# A minibinder for a DUF302 protein: recognition around a methionine

A methionine at the end of a helix, just before a glycine leads into a loop, marked this site on the DUF302 domain-containing protein from *Thiomicrorhabdus indica*. The binder was a helical miniprotein of 71 residues. All structures and binding effects described here were predicted by computation, not measured in a laboratory.

Target sequence: MNRSSSHFINHVTNLPVTEAIDRVEQAVQNMGMHVFARINHSAGAESVDMPLRPTQLILFGHPLGGTPLMQAQQTIGLELPLKILAWQDESGQSWLSYPNISQLAKLHNVEVDESVTRLQDVLSKVISVVNEASH

Starting binder: SSEAMDRMFDRQMELLEAFQERHKDDDDDDVRAVLEFASRLGLLLLFGDEDEEEEAEERLEEFIRLVRKLQ

A model of the two together, with the target as the first chain:
């Protein structure tokens, strides 16, 4: 099951947050993309004695995906590389979320074209691979 | 991407996952070469244009041969 909003796209996952992020990392690497960073926000919160339910971010991509968007408008580089947030809500349900790329394109006056939809497809494929592996 | 490219992507991922599990403890030049081939094919399937479908088909066929060679 997935849900979208004007700004974010959210997918349910049965995996714990750390396992979900590990699976995203494996999937994007298998697809030939690079992982640039993993940021554990809940570990960050713990380091300053503040509570935060499990929350981890992964940044990934490949120049073949992002370069066409930045050729159209360099400022969209603020929104790149691609990213997925794995987080646990107050009911204990885990989620995989990412920005709506079409909305980010509009924000930077980039036409929603094949380059944009290709990145949306990449994100959808990553989610599908991760959730298929959890069965 | 096209429906054909999506089907090839699914097939490639299925084969790659099985190959990686079979060879998870191997540090062999031949295994690494297959994984590098798979990475380039993955990028083609994700970012390739419609007119690259025939190339993608040829590369997927070669990937299948490489995987079978190392069974």
């Amino acid at each position: 099951m997935n849900r979208s909003s004007s700004h974010f796209i959210n997918h349910v996952t049965n995996l714990p947050v750390t396992e979900a992020i590990d699976r995203v990392e494996q999937a994007v690497q298998n697809m030939g993309m690079h992982v640039f960073a993993r940021i554990n926000h809940s570990a960050g919160a713990e380091s300053v004695d503040m509570p935060l339910r499990p929350t981890q971010l992964i940044l990934f991509g490949h120049p073949l995906g992002g370069t066409p968007l930045m050729q159209a408008q360099q400022t969209i580089g603020l929104e790149l590389p691609l990213k997925i947030l794995a987080w646990q809500d107050e009911s204990g349900q885990s989620w995989l979320s990412y920005p709506n790329i079409s909305q980010l394109a509009k924000l930077h006056n980039v036409e929603v074209d094949e380059s944009v939809t290709r990145l949306q497809d990449v994100l959808s494929k990553v989610i599908s691979v991760v959730n298929e592996a959890s069965h | 991407s096209s429906e054909a490219m999506d089907r090839m992507f699914d097939r490639q991922m299925e084969l790659l996952e099985a190959f990686q599990e079979r060879h998870k403890d191997d540090d062999d030049d031949d295994v690494r070469a297959v994984l590098e081939f798979a990475s380039r094919l993955g990028l083609l399937l994700l970012f390739g244009d419609e007119d690259e479908e025939e190339e993608a088909e040829e590369r997927l066929e070669e990937f299948i041969r490489l995987v079978r060679k190392l069974q």

The methionine, target M31, lay against binder F9 and M13 from helix 1 and L46 from helix 2. Binder L43 and F47 reached toward the target's H62, L64 and G65, while binder D6 and D49 formed salt bridges with the target's K125 and R118. Mutations always refer to the binder. Each mutant was made from the current lead, initially the starting binder, and compared with it.

## The hydrophobic face of helix 2

L46V+G48E+D49A was predicted to bind more weakly. Binder L46 had spanned target M31, M33, V122 and K125, but the shorter valine reached only M31 and V122. Alanine at 49 gave up the salt bridge to target R118, which position 48 merely grazed before and after. Lost packing and lost charge pairing were both plausible causes.

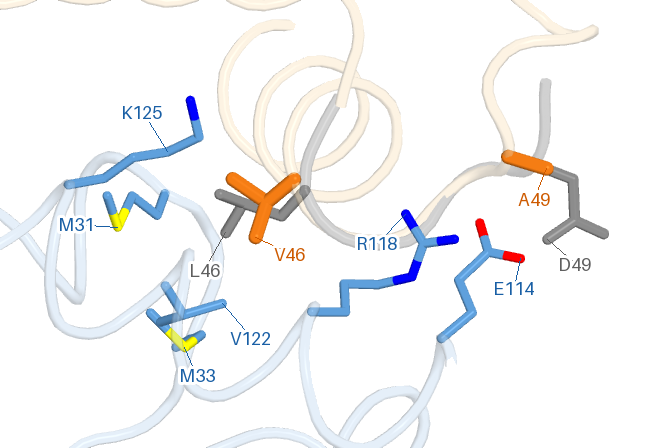
L46V and D49A near target M31, M33, R118 and V122, with old side chains gray, new ones orange and target residues blue. Throughout, dashed lines are the polar contacts of just the one model drawn; the text follows the consensus of the predictions, so the two can differ.

With L43F+L46N+F47K, the modelled interface deteriorated severely, and the binder could not be placed reliably. Binder L43 had rested against target G32 and H62, and F47 against L64, G65, R118 and V122. Enlarging one leucine while making the other leucine and the phenylalanine polar probably disrupted this largely nonpolar patch.

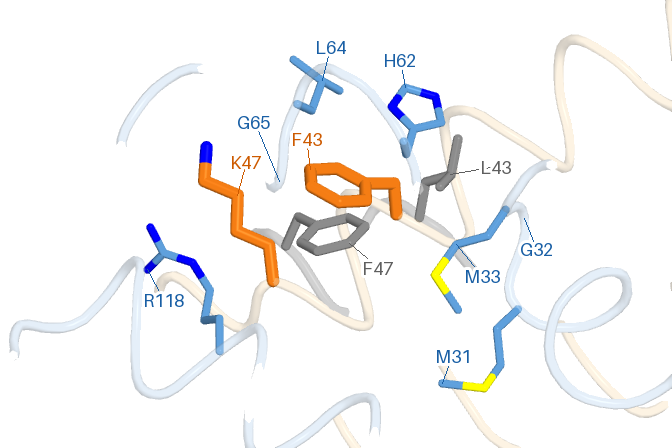
L43F and F47K beside target G32, H62, L64 and G65.

M13Q+L43Y+F47V was also predicted to be highly damaging, and gave no dependable binding geometry. Glutamine replaced a methionine that had covered target M31 and V129, tyrosine added bulk at 43, and valine removed the ring at 47. Since valine is still nonpolar, size and shape may have mattered alongside hydrophobicity.

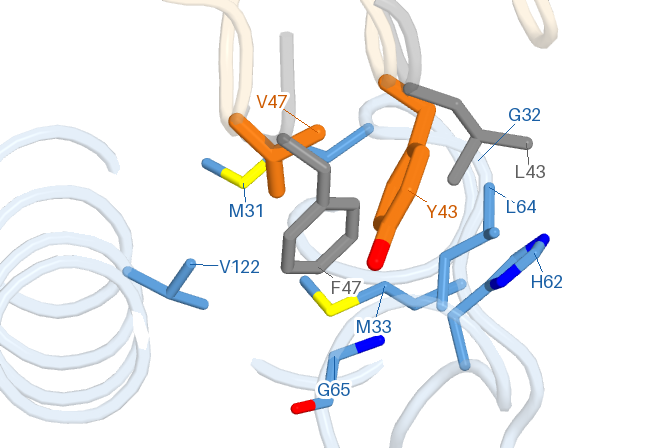
L43Y and F47V near target G32, H62, L64 and V122.

F9E+L16N+F47R underperformed by a wide margin in silico, again leaving the binder's position uncertain. Binder F9 had lain against target M31 and K125, and L16 against N30. All the replacements were polar or charged, and such groups are costly to bury without partners.

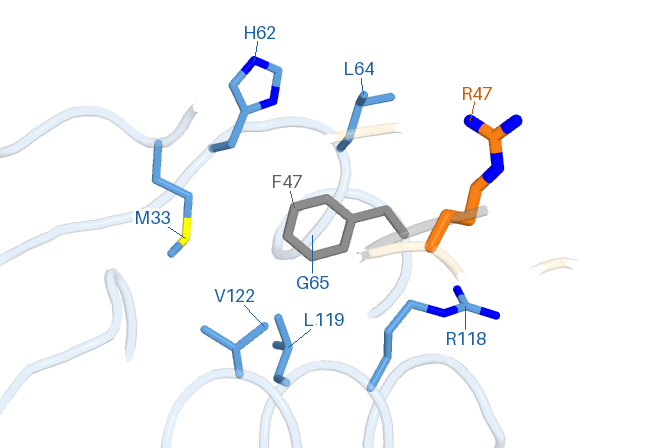
F47R among target L64, G65, R118 and V122.

L16R+L43E+L46I was predicted to destabilize the complex greatly. Binder R16 gained a hydrogen bond to the backbone of target N30, and E43 gained one to H62, but position 43 lost its backbone hydrogen bond with target M31. The β-branched I46 touched only M31. Binder F47 shifted from target V122 toward H62, and the salt bridge to R118 disappeared. The new polar contacts apparently could not offset these losses.

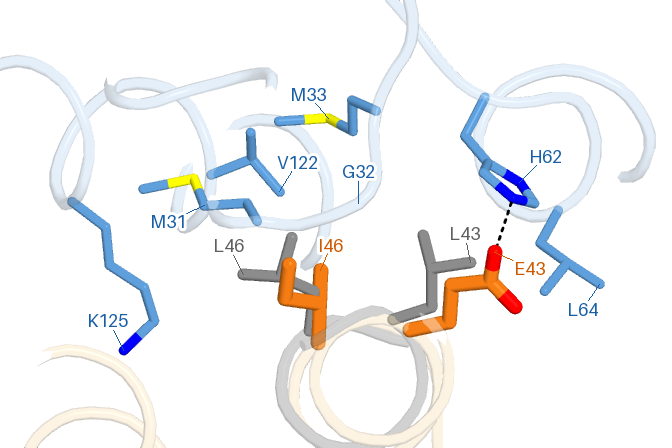
L43E and L46I with target M31, H62, V122 and K125.

## The rim around target N30

Weaker binding was predicted for E17G+Q20R+G48K. Binder R20 kept the glutamine's hydrogen bond to target N30 and added packing, while G17 lost only a glancing contact with V129. The contacts did not explain the result. Glycine may have loosened helix 1, or K48 may have been repelled by target R118.

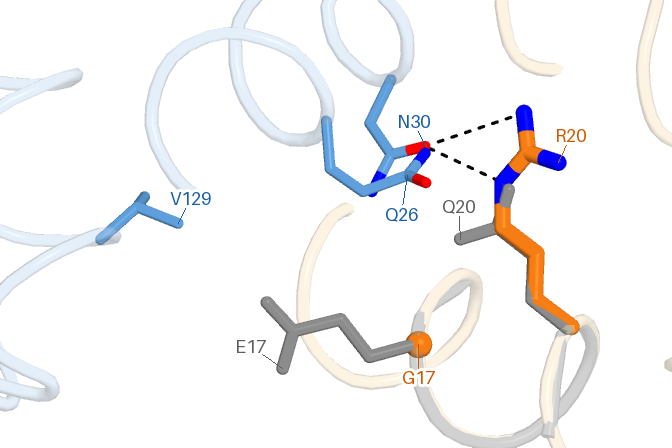
Q20R and E17G near target Q26, N30 and V129.

The modelled interface deteriorated with L16K+L43I+G48A. Binder K16 traded packing against target N30 for a hydrogen bond to its backbone, and A48 remained peripheral. I43 spread onto target M33 and L64 but lost the backbone bond with M31. Binder Q20 also let go of N30, and L46 of both target methionines, suggesting that even conservative changes could unsettle neighboring contacts.

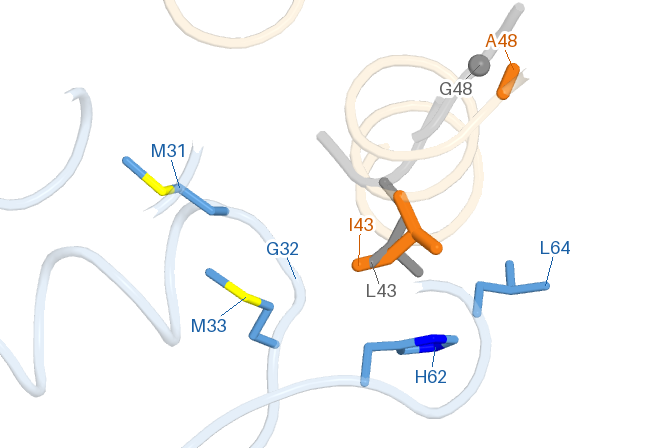
L43I and G48A, with target M31, G32, M33, H62 and L64.

L35I+S39R+G42N was predicted to stabilize the complex and became the current lead. Binder S39 and G42 had only brushed the target. R39 now lay along target Q29 and N30, hydrogen bonding to N30 and the Q29 backbone, while N42 bonded to the N30 backbone and rested against M31. Position 35 made no lasting contact.

A helix end exposes carbonyl groups that welcome hydrogen-bond donors, which probably explained the gain, although no mutation was tested alone. The gain came despite binder L43 losing its backbone bond with target M31 and L46 losing touch with M33.

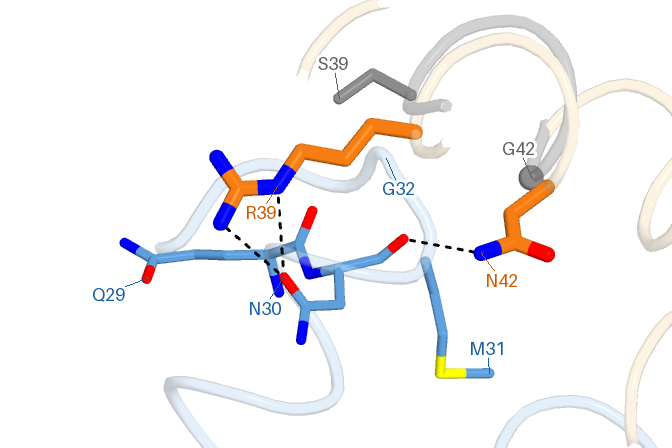
S39R and G42N beside target Q29, N30, M31 and G32.

E17M+L43A+I64P underperformed the new lead in silico. Binder M17 gained packing against target V129, and A43 recovered the backbone bond with M31 but no longer reached H62. Binder F47 spread over more of the target, while L46 left K125 and backbone bonds to R118 were lost. The proline, away from the interface, may also have distorted binder helix 3.

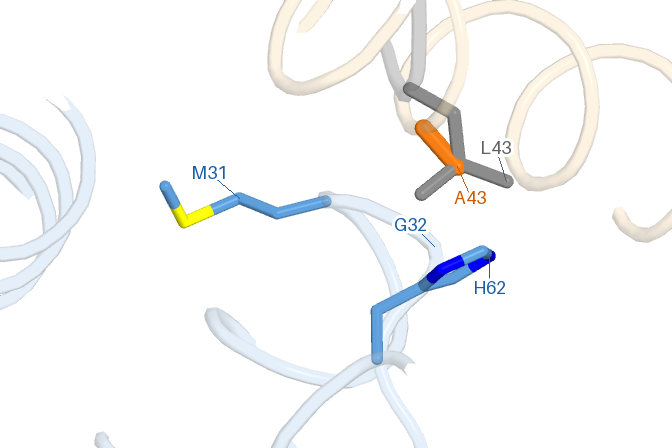
L43A next to target M31, G32 and H62.

A much weaker complex was predicted for D6K+Q20D+R39K. Reversing the charge at binder position 6 moved its salt bridge from target K125 to D121. D20 lost the hydrogen bond to target N30, and K39 touched N30 and G32 without arginine's hydrogen bonds. Positive charge alone seemed insufficient at 39, where arginine's broad guanidinium group could serve several acceptors.

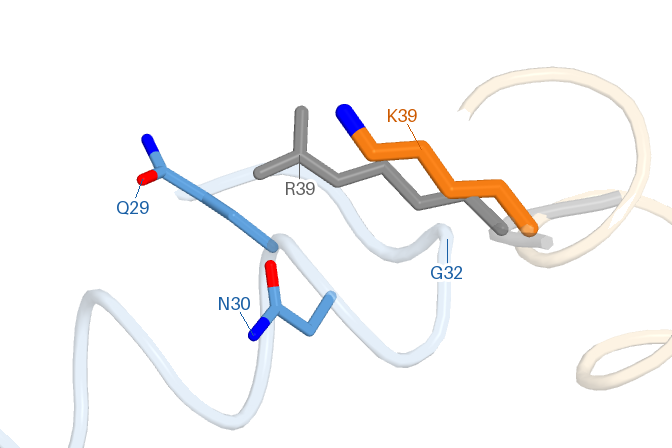
R39K with target Q29, N30 and G32.

M13Q+L16F+Q20K was predicted to be very damaging. Binder Q13 kept contact with target V129 but lost N30 and M31. F16 lay against N30 as leucine had, and K20 touched it without a hydrogen bond. Across the site, the salt bridge to target R118 also vanished. Uncovering part of M31 was one likely cost.

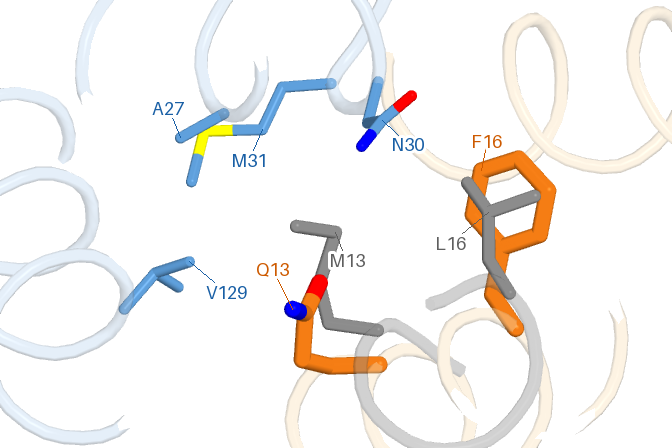
M13Q and L16F near target A27, N30, M31 and V129.

With F9L+R39Y+D49E, predicted binding weakened sharply. The smaller binder L9 reached target K125 but not M31, and Y39 lay over Q29, N30 and G32 without hydrogen bonding. E49 preserved the salt bridge to target R118. Binder D10 gained one to K125 as L46 lost contact with that lysine. The losses at 9 and 39 were the more likely causes.

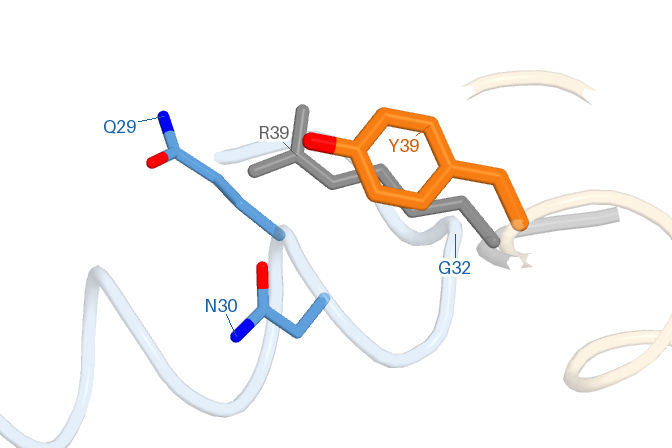
R39Y alongside target Q29, N30 and G32.

## The target helix from R118 to E132

Q12S+E14R+D30E was predicted to bind more tightly and was carried forward as the current lead. None of the original residues had made steady contact with the target. Binder R14 now formed a salt bridge with target E132, while S12 and E30 stayed out of the interface. Binder L43 regained its backbone bond with target M31 and reached L64, and F47 settled against R118, although G48 lost a backbone bond there. Replacing a like charge with an opposite one near E132 was the simplest explanation, but was not isolated.

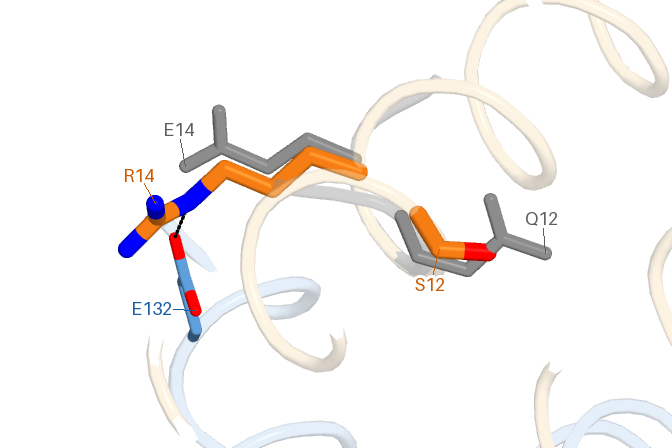
E14R and Q12S, with target E132.

E17D+L46R+F47W was predicted to destabilize the complex. Binder W47 kept the phenylalanine's contacts and added target L119, while D17 only skimmed Q26. R46 retained packing but brought positive charge close to target K125, whose salt bridge moved from binder D6 to D10. Binder L43 lost its backbone bond with M31. Repulsion or crowding may have outweighed the added surface, leaving tryptophan's own effect unresolved.

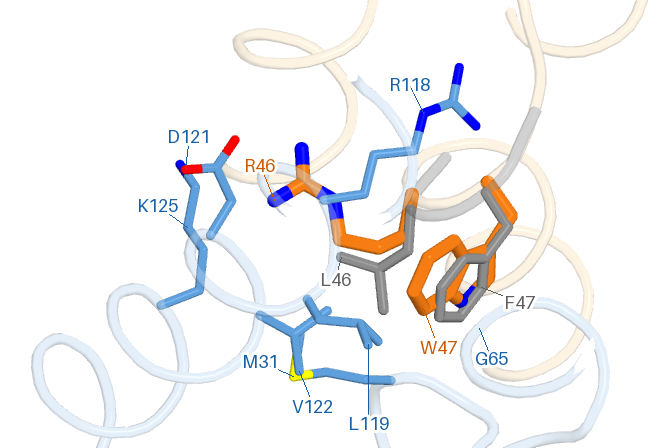
F47W and L46R among target M31, R118, L119, V122 and K125.

The modelled interface deteriorated greatly with S1R+Q20L+L46K. Binder R1 placed a like charge near target R118, and L20 could not hydrogen bond to N30. K46 touched target V122 instead of M31 and K125. Binder M13 lost target V129, and D10 again replaced D6 as the partner of K125. Added positive charge probably suited this basic stretch poorly.

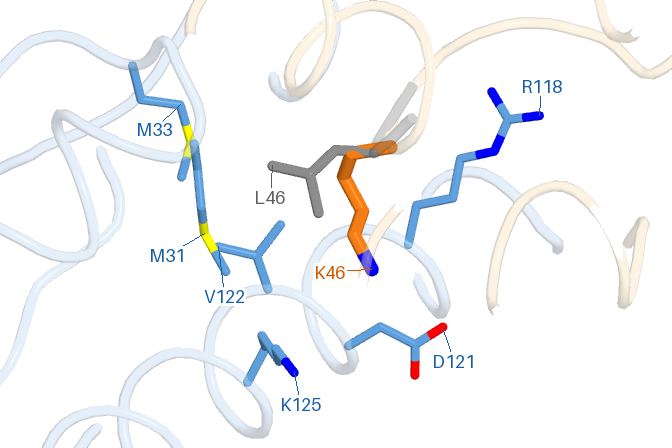
L46K near target M31, R118, V122 and K125.

Q20L+L43V+L46F underperformed in silico. Binder L20 again lacked the hydrogen bond to target N30, and V43 lost both L64 and the backbone bond with M31. The larger F46 kept target M31 and reached R118, D121 and V122 in place of K125, while binder F47 lost V122 and M13 lost V129. The ring may have displaced useful contacts as it made its own.

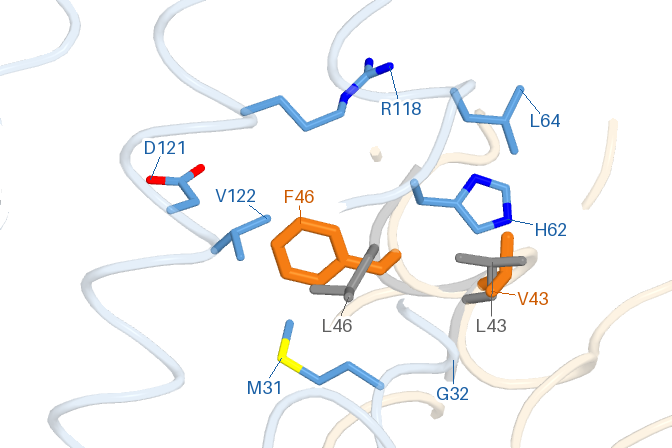
L46F and L43V with target M31, H62, L64 and V122.

## The whole interface

The best design combined L35I+S39R+G42N with Q12S+E14R+D30E. It far outperformed the starting binder in silico, and its interface was predicted with confidence.

Final binder: SSEAMDRMFDRSMRLLEAFQERHKDDDDDEVRAVIEFARRLNLLLLFGDEDEEEEAEERLEEFIRLVRKLQ

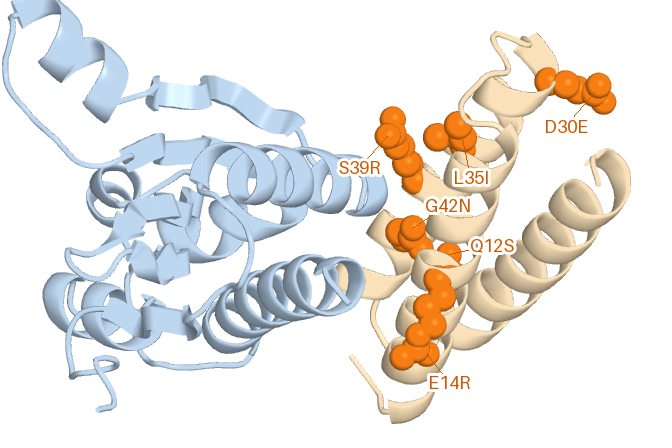
The final complex, with the target pale blue, the binder pale orange and side chains that differ from the start as orange spheres.

The predictions favored a closely fitted hydrophobic center: binder F9, M13 and L46 around target M31, L43 against G32, H62 and L64, and F47 across L64, G65, R118 and V122. Every mutant that altered these positions fared worse, even with nonpolar replacements, although each carried other mutations too.

At the rim, the predictions favored hydrogen-bond donors toward target Q29 and N30, supplied by binder R39, N42 and Q20, with L16 packed alongside. They also favored complementary charges, with binder R14 facing target E132 and D6 facing K125. The changes to avoid, on this computed evidence, were polar or reshaped side chains in the center, lost hydrogen bonds around N30, and added positive charge near target R118 and K125.